# Fitting a minibinder to the loops of a Streptomyces thioredoxin

A cysteine sits between a serine and an arginine in a long loop of our target, a thioredoxin family protein from Streptomyces. Nearby lie other loops and a short, acidic stretch of helix. Facing this surface is a helical minibinder of 87 residues.

The target sequence: MELTVLVVPECPHTAPLRERLTRVLQGCTDVTVTWREVTDPEEAERLGMHGSPTLLVDGADPFARPDEEPSLSCRVLGLPSPDRLRRALARPDRP

The starting binder: MNYEEILKIALKLFERYKPYMSEEQQEEFLRILKRYKKIAAKVGEGRKLSKMFRRDVKNEFAQIFKYGGQEEEFENFRRDFDELVNQ

Backbone model:
């Protein structure tokens, strides 16, 4: 499983999300986590960034709304709860 | 239009709309401005202004008024922003 976290510079959510992921991933051995700072709007569009932070699970955002546009904005709300993270990471039938 | 010029427009509108903002809203506006300045500095000064960046700046600042229930200011800010960018 590959997790990619897309963030913008100075995002206040970066440290809280890093701490939350560390706790949720305790005991997980087959997870690679990559943190990527994004400032280029073309890159944000290519990666499907939906504001900062965006969590990609195997290249897809499991928390995206159906009509959500790519964005570099850093919203105060929207950090996934530990339970939502655990559910997104514990997908059945994973290859 | 470049990234520095769009942020100067945002600052001009801050001053214009300051009378309509609480102290807390003003602080939020300035925090957002600081973050977008960091993003613009990392993109590079010679880059053509991105439609995403322009939209994000306009909408995130305008949202302050929507959270405050100030629908008229929300619409006016967005209109004023577009007008200044298109000069």
């Amino acid at each position: 499983m590959e997790l990619t976290v897309l963030v913008v510079p100075e995002c206040p959510h970066t440290a809280p999300l890093r701490e939350r992921l560390t706790r949720v991933l305790q005991g997980c051995t087959d997870v690679t986590v990559t943190w990527r700072e994004v400032t280029d709007p073309e890159e944000a569009e290519r990666l499907g960034m939906h504001g900062s932070p965006t969590l990609l699970v195997d290249g897809a955002d499991p928390f995206a709304r159906p009509d959500e546009e790519p964005s570099l904005s850093c919203r105060v709300l929207g950090l996934p709860s530990p339970d939502r993270l655990r559910r997104a990471l514990a997908r059945p039938d994973r290859p | 239009m470049n990234y520095e010029e769009i942020l100067k427009i945002a600052l001009k509108l801050f001053e214009r709309y300051k009378p309509y903002m609480s102290e807390e809203q003003q602080e939020e506006f300035l925090r957002i401005l600081k973050r977008y300045k960091k993003i613009a500095a990392k993109v590079g000064e010679g880059r053509k202004l991105s439609k995403m960046f322009r939209r994000d700046v306009k909408n995130e600042f305008a949202q302050i008024f929507k959270y405050g229930g100030q629908e008229e200011e929300f619409e006016n800010f967005r209109r004023d922003f577009d007008e200044l960018v298109n000069q």

Every structure and every verdict on binding here comes from computation, not measurement. Each candidate makes one or two substitutions in the binder and is compared with the reference, the best design up to that point.

## 1. Positions 28 and 52

In the model, do E to A at position 28 and M to E at position 52 tighten or loosen the complex? They loosen it, and the candidate has no reliable pose.

Binder E28, in helix 2, makes no steady contact. M52, in helix 3, nestles between the target's helix (P41, A44, E45) and its long loop (P70, S71, L72). A carboxylate probably suits this partly nonpolar niche poorly, especially beside target E45, though the two substitutions cannot be separated.

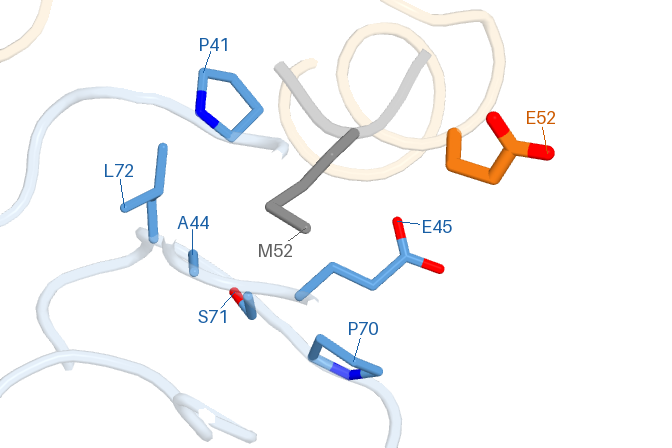
M to E at position 52, laid onto the reference pose near target P41, E45 and L72, with the old side chain gray, the new one orange and target residues blue. Only one of the repeated predictions is pictured each time, with dashes for its possible hydrogen bonds; the text goes by what most predictions agree on, which may be fewer bonds.

## 2. Position 60

If E to N at position 60 were the only difference from the reference, would predicted binding stay the same? No, it would decrease.

Binder E60, in helix 3, only grazes target S73 and C74, yet with the shorter, neutral asparagine the placement becomes uncertain. Such faint contacts do not explain the loss.

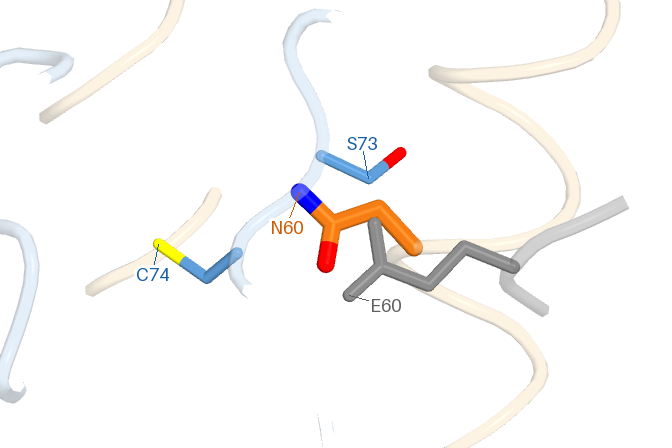
E to N at position 60, beside target S73 and C74.

## 3. Positions 47 and 52

Would R to N at position 47 and M to A at position 52 help or hurt the modelled interaction? They would hurt it.

Binder R47 reaches from a loop to form a salt bridge with target D40, which asparagine cannot do. Alanine is too small to fill the methionine's niche. Either loss could explain why no dependable pose emerges.

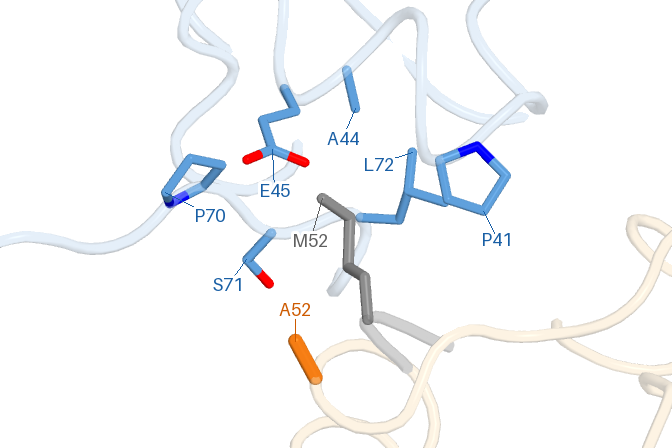
M to A at position 52, laid onto the reference pose near target P41, A44 and L72.

## 4. Positions 35 and 42

Is predicted binding worse or better with R to M at position 35 and K to R at position 42? Neither; it is about the same, and the reference stays.

Both lie in helix 2. Methionine keeps the old arginine's packing on target C74 and adds V8. Binder R42 still touches target T39, but lacks the lysine's contact with P9 and its salt bridge to E37. Elsewhere, binder R31, K38 and E60 gain packing, so gains and losses may cancel.

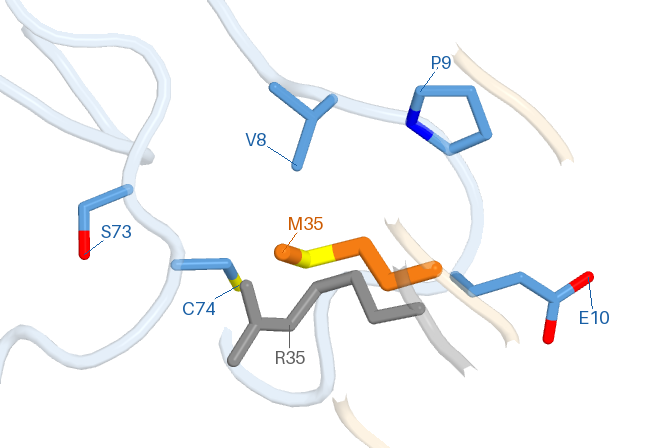
R to M at position 35, near target V8, P9 and C74.

## 5. Position 32

Does I to N at position 32 improve the modelled fit to the target? Yes, predicted binding improves, and this candidate becomes the reference.

Neither side chain at this helix 2 position touches the target steadily. However, binder K34 gains a salt bridge with target E10, and binder E60 settles against target S73. The benefit seems indirect, perhaps a small shift in how the helices sit.

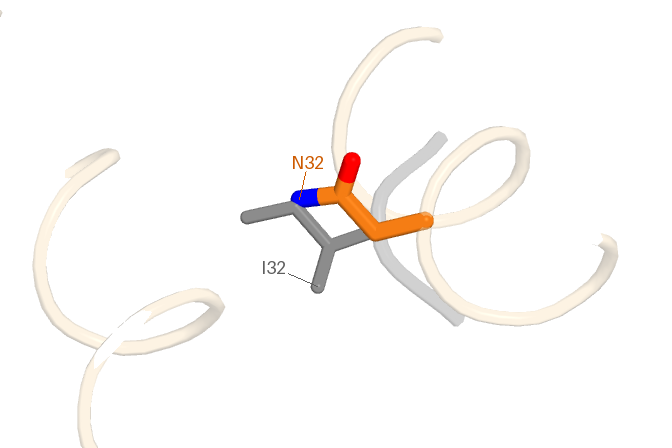
I to N at position 32, with no target residue close enough to draw.

## 6. Position 27

Does E to K at position 27 tighten or loosen the computed complex? It loosens it, leaving the pose uncertain.

Binder E27, in helix 2, has no steady partner on the target, so contacts offer no explanation. Reversing its charge may disturb the binder itself.

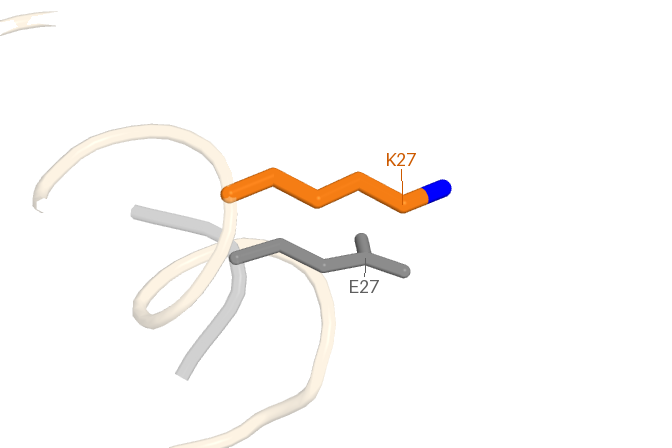
E to K at position 27, laid onto the reference pose, with no target residue close enough to draw.

## 7. Positions 27 and 56

With E to K at position 27 and D to A at position 56 as the only differences, would predicted binding hold steady? No, it would fall.

Binder D56, in helix 3, hydrogen bonds to target S71 and the backbone of L72, and packs against S71 and S73. Alanine's side chain can make neither bond. The model finds no firm placement, but K27 has that effect alone, so the alanine's share is unclear.

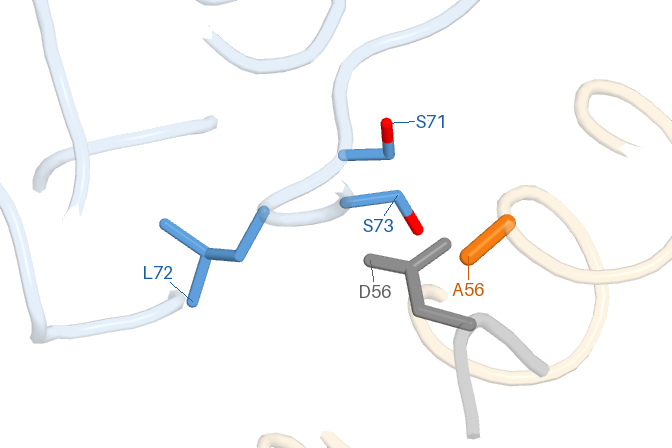
D to A at position 56, beside target S71, L72 and S73.

## 8. Positions 36 and 52

Would Y to L at position 36 and M to K at position 52 help or hurt the predicted interaction? They would hurt it badly, with no reliable pose remaining.

Binder Y36, in helix 2, only brushes target L72 and S73. Lysine is about as long as methionine but carries a charge into the niche by target P41 and L72. That mismatch is a plausible cause, although losing the aromatic ring may also matter.

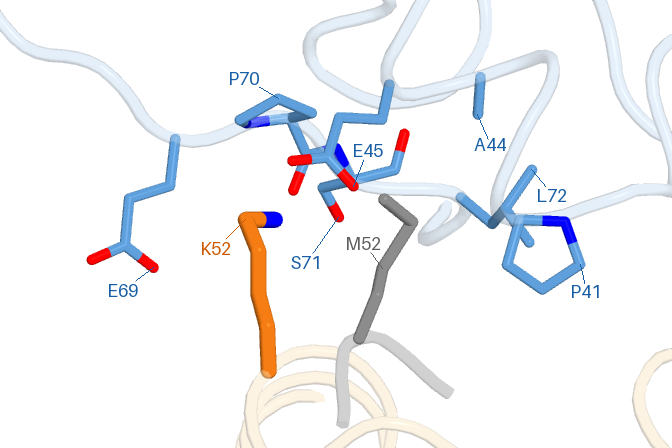
M to K at position 52, laid onto the reference pose near target P41, E45 and L72.

## 9. Position 35

Is modelled binding worse or better with R to S at position 35? It is worse.

In the reference, binder R35 lies against target V8 and C74. Serine is much shorter, and the pose becomes doubtful. Methionine preserves similar packing in candidate 4, so in this setting the missing bulk may matter more than the missing charge.

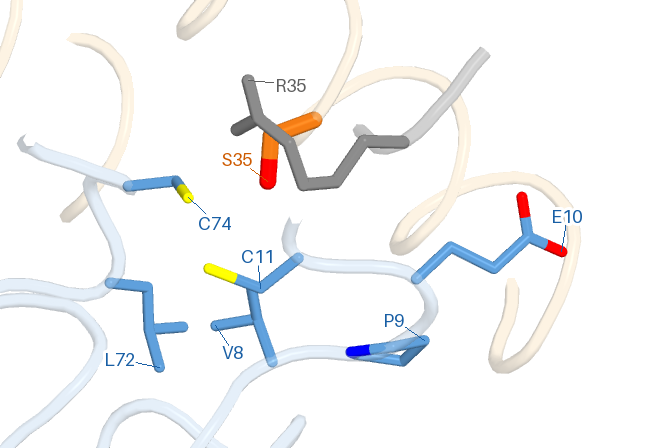
R to S at position 35, near target V8, P9 and C74.

## 10. Positions 28 and 35

Do E to I at position 28 and R to S at position 35 improve the computed fit? Yes, predicted binding improves, and both are carried forward.

Where glutamate made no steady contact, binder I28 packs on target V76, a natural hydrophobic pairing. S35 trades the arginine's packing for a hydrogen bond to the backbone of target P9. Binder N32 now hydrogen bonds to the backbone of target C74, and binder Y36 rests on target L72. The costs are the binder's R47 salt bridge and some packing by S50 and M52.

This candidate differs from the previous one only by I28, so the isoleucine makes the difference, perhaps by anchoring the helix where serine becomes useful.

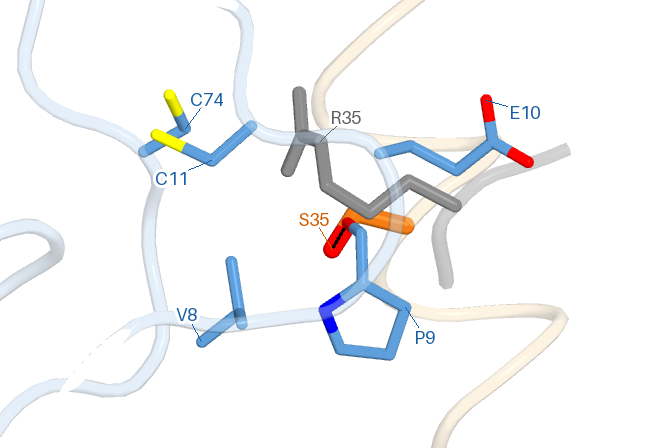
R to S at position 35, near target P9, E10 and C74.

## 11. Positions 38 and 55

In the model, do K to I at position 38 and R to K at position 55 tighten or loosen the complex? They tighten it, giving a new reference.

Binder I38, in helix 2, keeps the lysine's packing on target P9 and E10. Its salt bridge to E10 goes, but binder R31 forms one instead. In helix 3, K55 gives up the arginine's hydrogen bond to the backbone of target P70 and gains a salt bridge with E69. Neither substitution can take the credit alone.

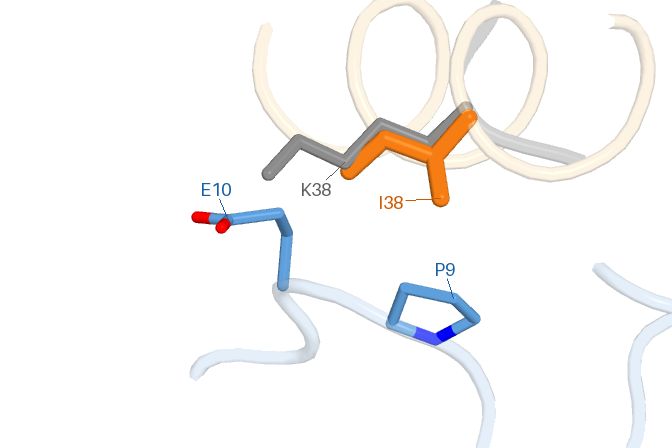
K to I at position 38, beside target P9 and E10.

## 12. Positions 52 and 60

If M to Q at position 52 and E to N at position 60 were the only changes, would predicted binding stay the same? No, it would drop sharply, with no trustworthy pose.

Binder M52 here packs on target P41, P70, S71 and L72, and binder E60 on target V76. Glutamine has a similar reach to methionine but a polar tip, which probably fits the niche less well. N60 is already unfavorable by itself in candidate 2, so the blame may be shared.

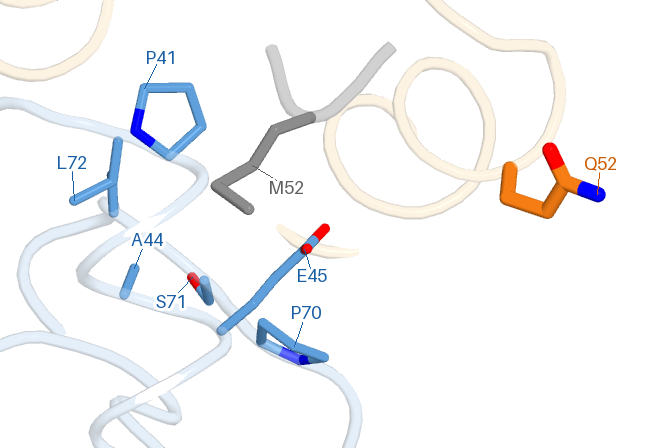
M to Q at position 52, laid onto the reference pose near target P41, P70 and L72.

## 13. Positions 32 and 55

Would N to Q at position 32 and K to R at position 55 help or hurt the modelled interaction? They would help, and both enter the reference.

Binder Q32 hydrogen bonds to target S73, replacing the asparagine's packing and its bond to the C74 backbone. R55 keeps the salt bridge to target E69 while also bonding to the backbone of P70, a double role that suits arginine's branched tip.

Elsewhere, binder Y36 gains a hydrogen bond to the backbone of target S73, and binder I39 reaches target P41, while binder R31 and I38 give up contacts with target E10. The gain may come from a closer hold on the long loop, through either substitution or both.

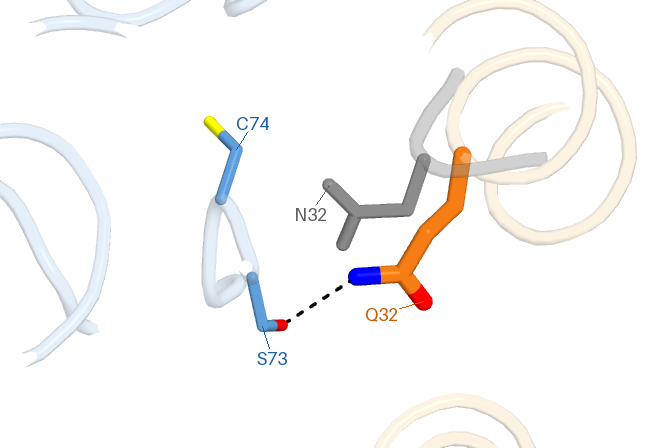
N to Q at position 32, beside target S73 and C74.

## 14. Positions 47 and 55

Is predicted binding worse or better with R to H at position 47 and R to K at position 55? It is far worse.

In this reference, binder R47 forms salt bridges with target D40 and E42. The shorter, mostly neutral histidine makes no steady contact. Binder K55 retains the salt bridge to target E69 but loses the packing there and the bond to P70. Since K55 is part of the improvement in candidate 11, position 47 is the likelier cause, though it is not isolated.

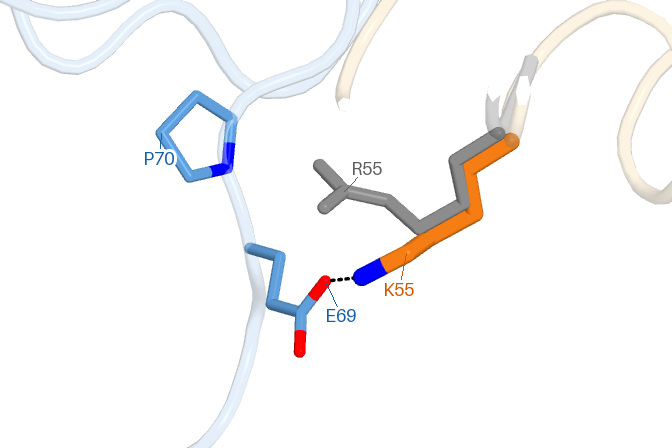
R to K at position 55, beside target E69 and P70.

## 15. Positions 26 and 43

Do Q to R at position 26 and V to T at position 43 improve the modelled fit? No, predicted binding worsens greatly.

Both are in helix 2, and position 26 makes no steady contact before or after. Binder V43 packs on target P41, whereas threonine touches T39 and D40 and hydrogen bonds to the T39 backbone. Despite some other gains, binder I28 leaves target V76, I39 leaves P41, and R47 loses its salt bridge to D40. The new polar contacts may draw the helix out of position, although R26 could contribute.

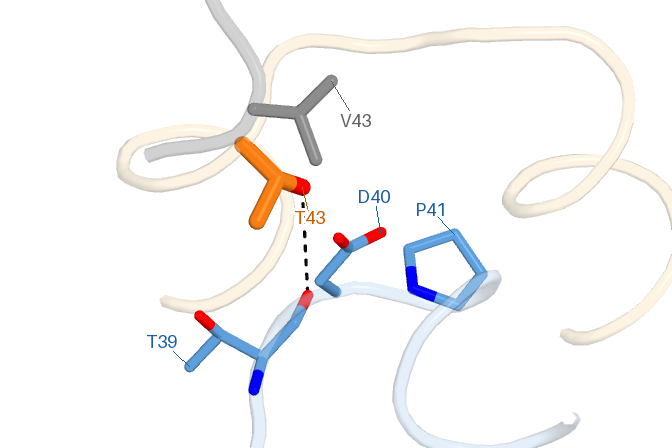
V to T at position 43, near target T39, D40 and P41.

## 16. Position 56

Does D to A at position 56 tighten or loosen the computed complex? It loosens it severely, and no convincing pose remains.

Here the substitution stands alone. Alanine removes the carboxylate that hydrogen bonds to target S71 and the L72 backbone, which suggests these bonds help fasten binder helix 3 to the long loop.

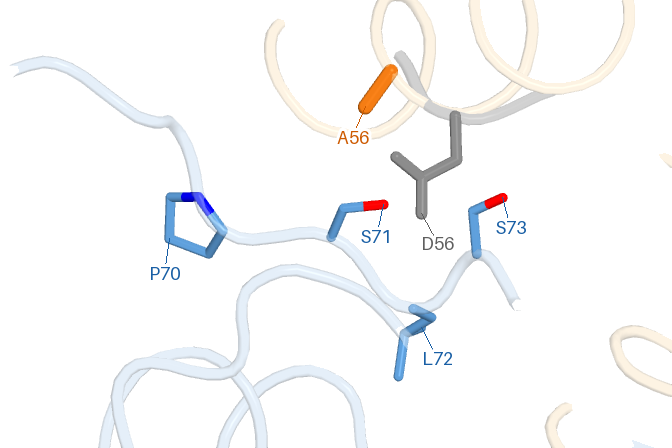
D to A at position 56, laid onto the reference pose beside target S71 and L72.

## What this target asks of a binder

The best design is candidate 13, with a confidently modelled interface and far better predicted binding than the start. It carries E to I at position 28, I to Q at position 32, R to S at position 35 and K to I at position 38, while position 55 is back to arginine.

Its sequence: MNYEEILKIALKLFERYKPYMSEEQQEIFLRQLKSYKIIAAKVGEGRKLSKMFRRDVKNEFAQIFKYGGQEEEFENFRRDFDELVNQ

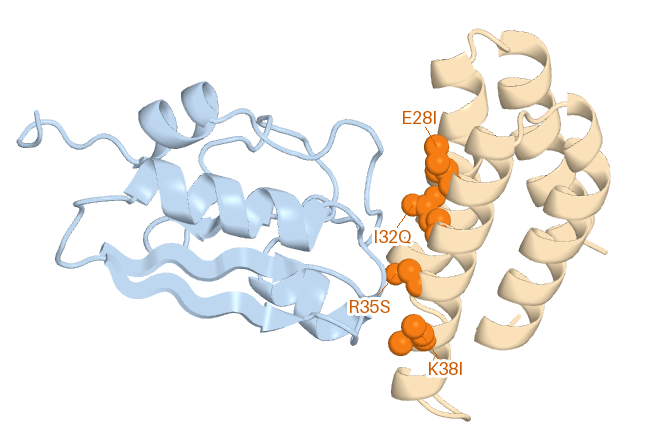
The final complex, with the target pale blue, the binder pale orange and the side chains that differ from the start as orange spheres.

The predictions favor a polar grip on the target's long loop. The clearest case is binder D56, bonding to target S71 and L72. Binder Q32, Y36 and E60 add hydrogen bonds at target S73, and E60 also pairs with target R75.

They also favor nonpolar packing: binder M52 between target P41 and L72, I39 and V43 on P41, I28 on V76, and I38 on P9. Positive side chains meet the acidic edges, with binder R47 at target D40 and E42, R55 at E69, and K34 at E10.

In these models, the substitutions to avoid are alanine at binder position 56, asparagine at 60, lysine at 27, and serine at 35 without I28. Replacing M52 or R47, or putting threonine at 43, also looks unfavorable, though each is tested only alongside another substitution.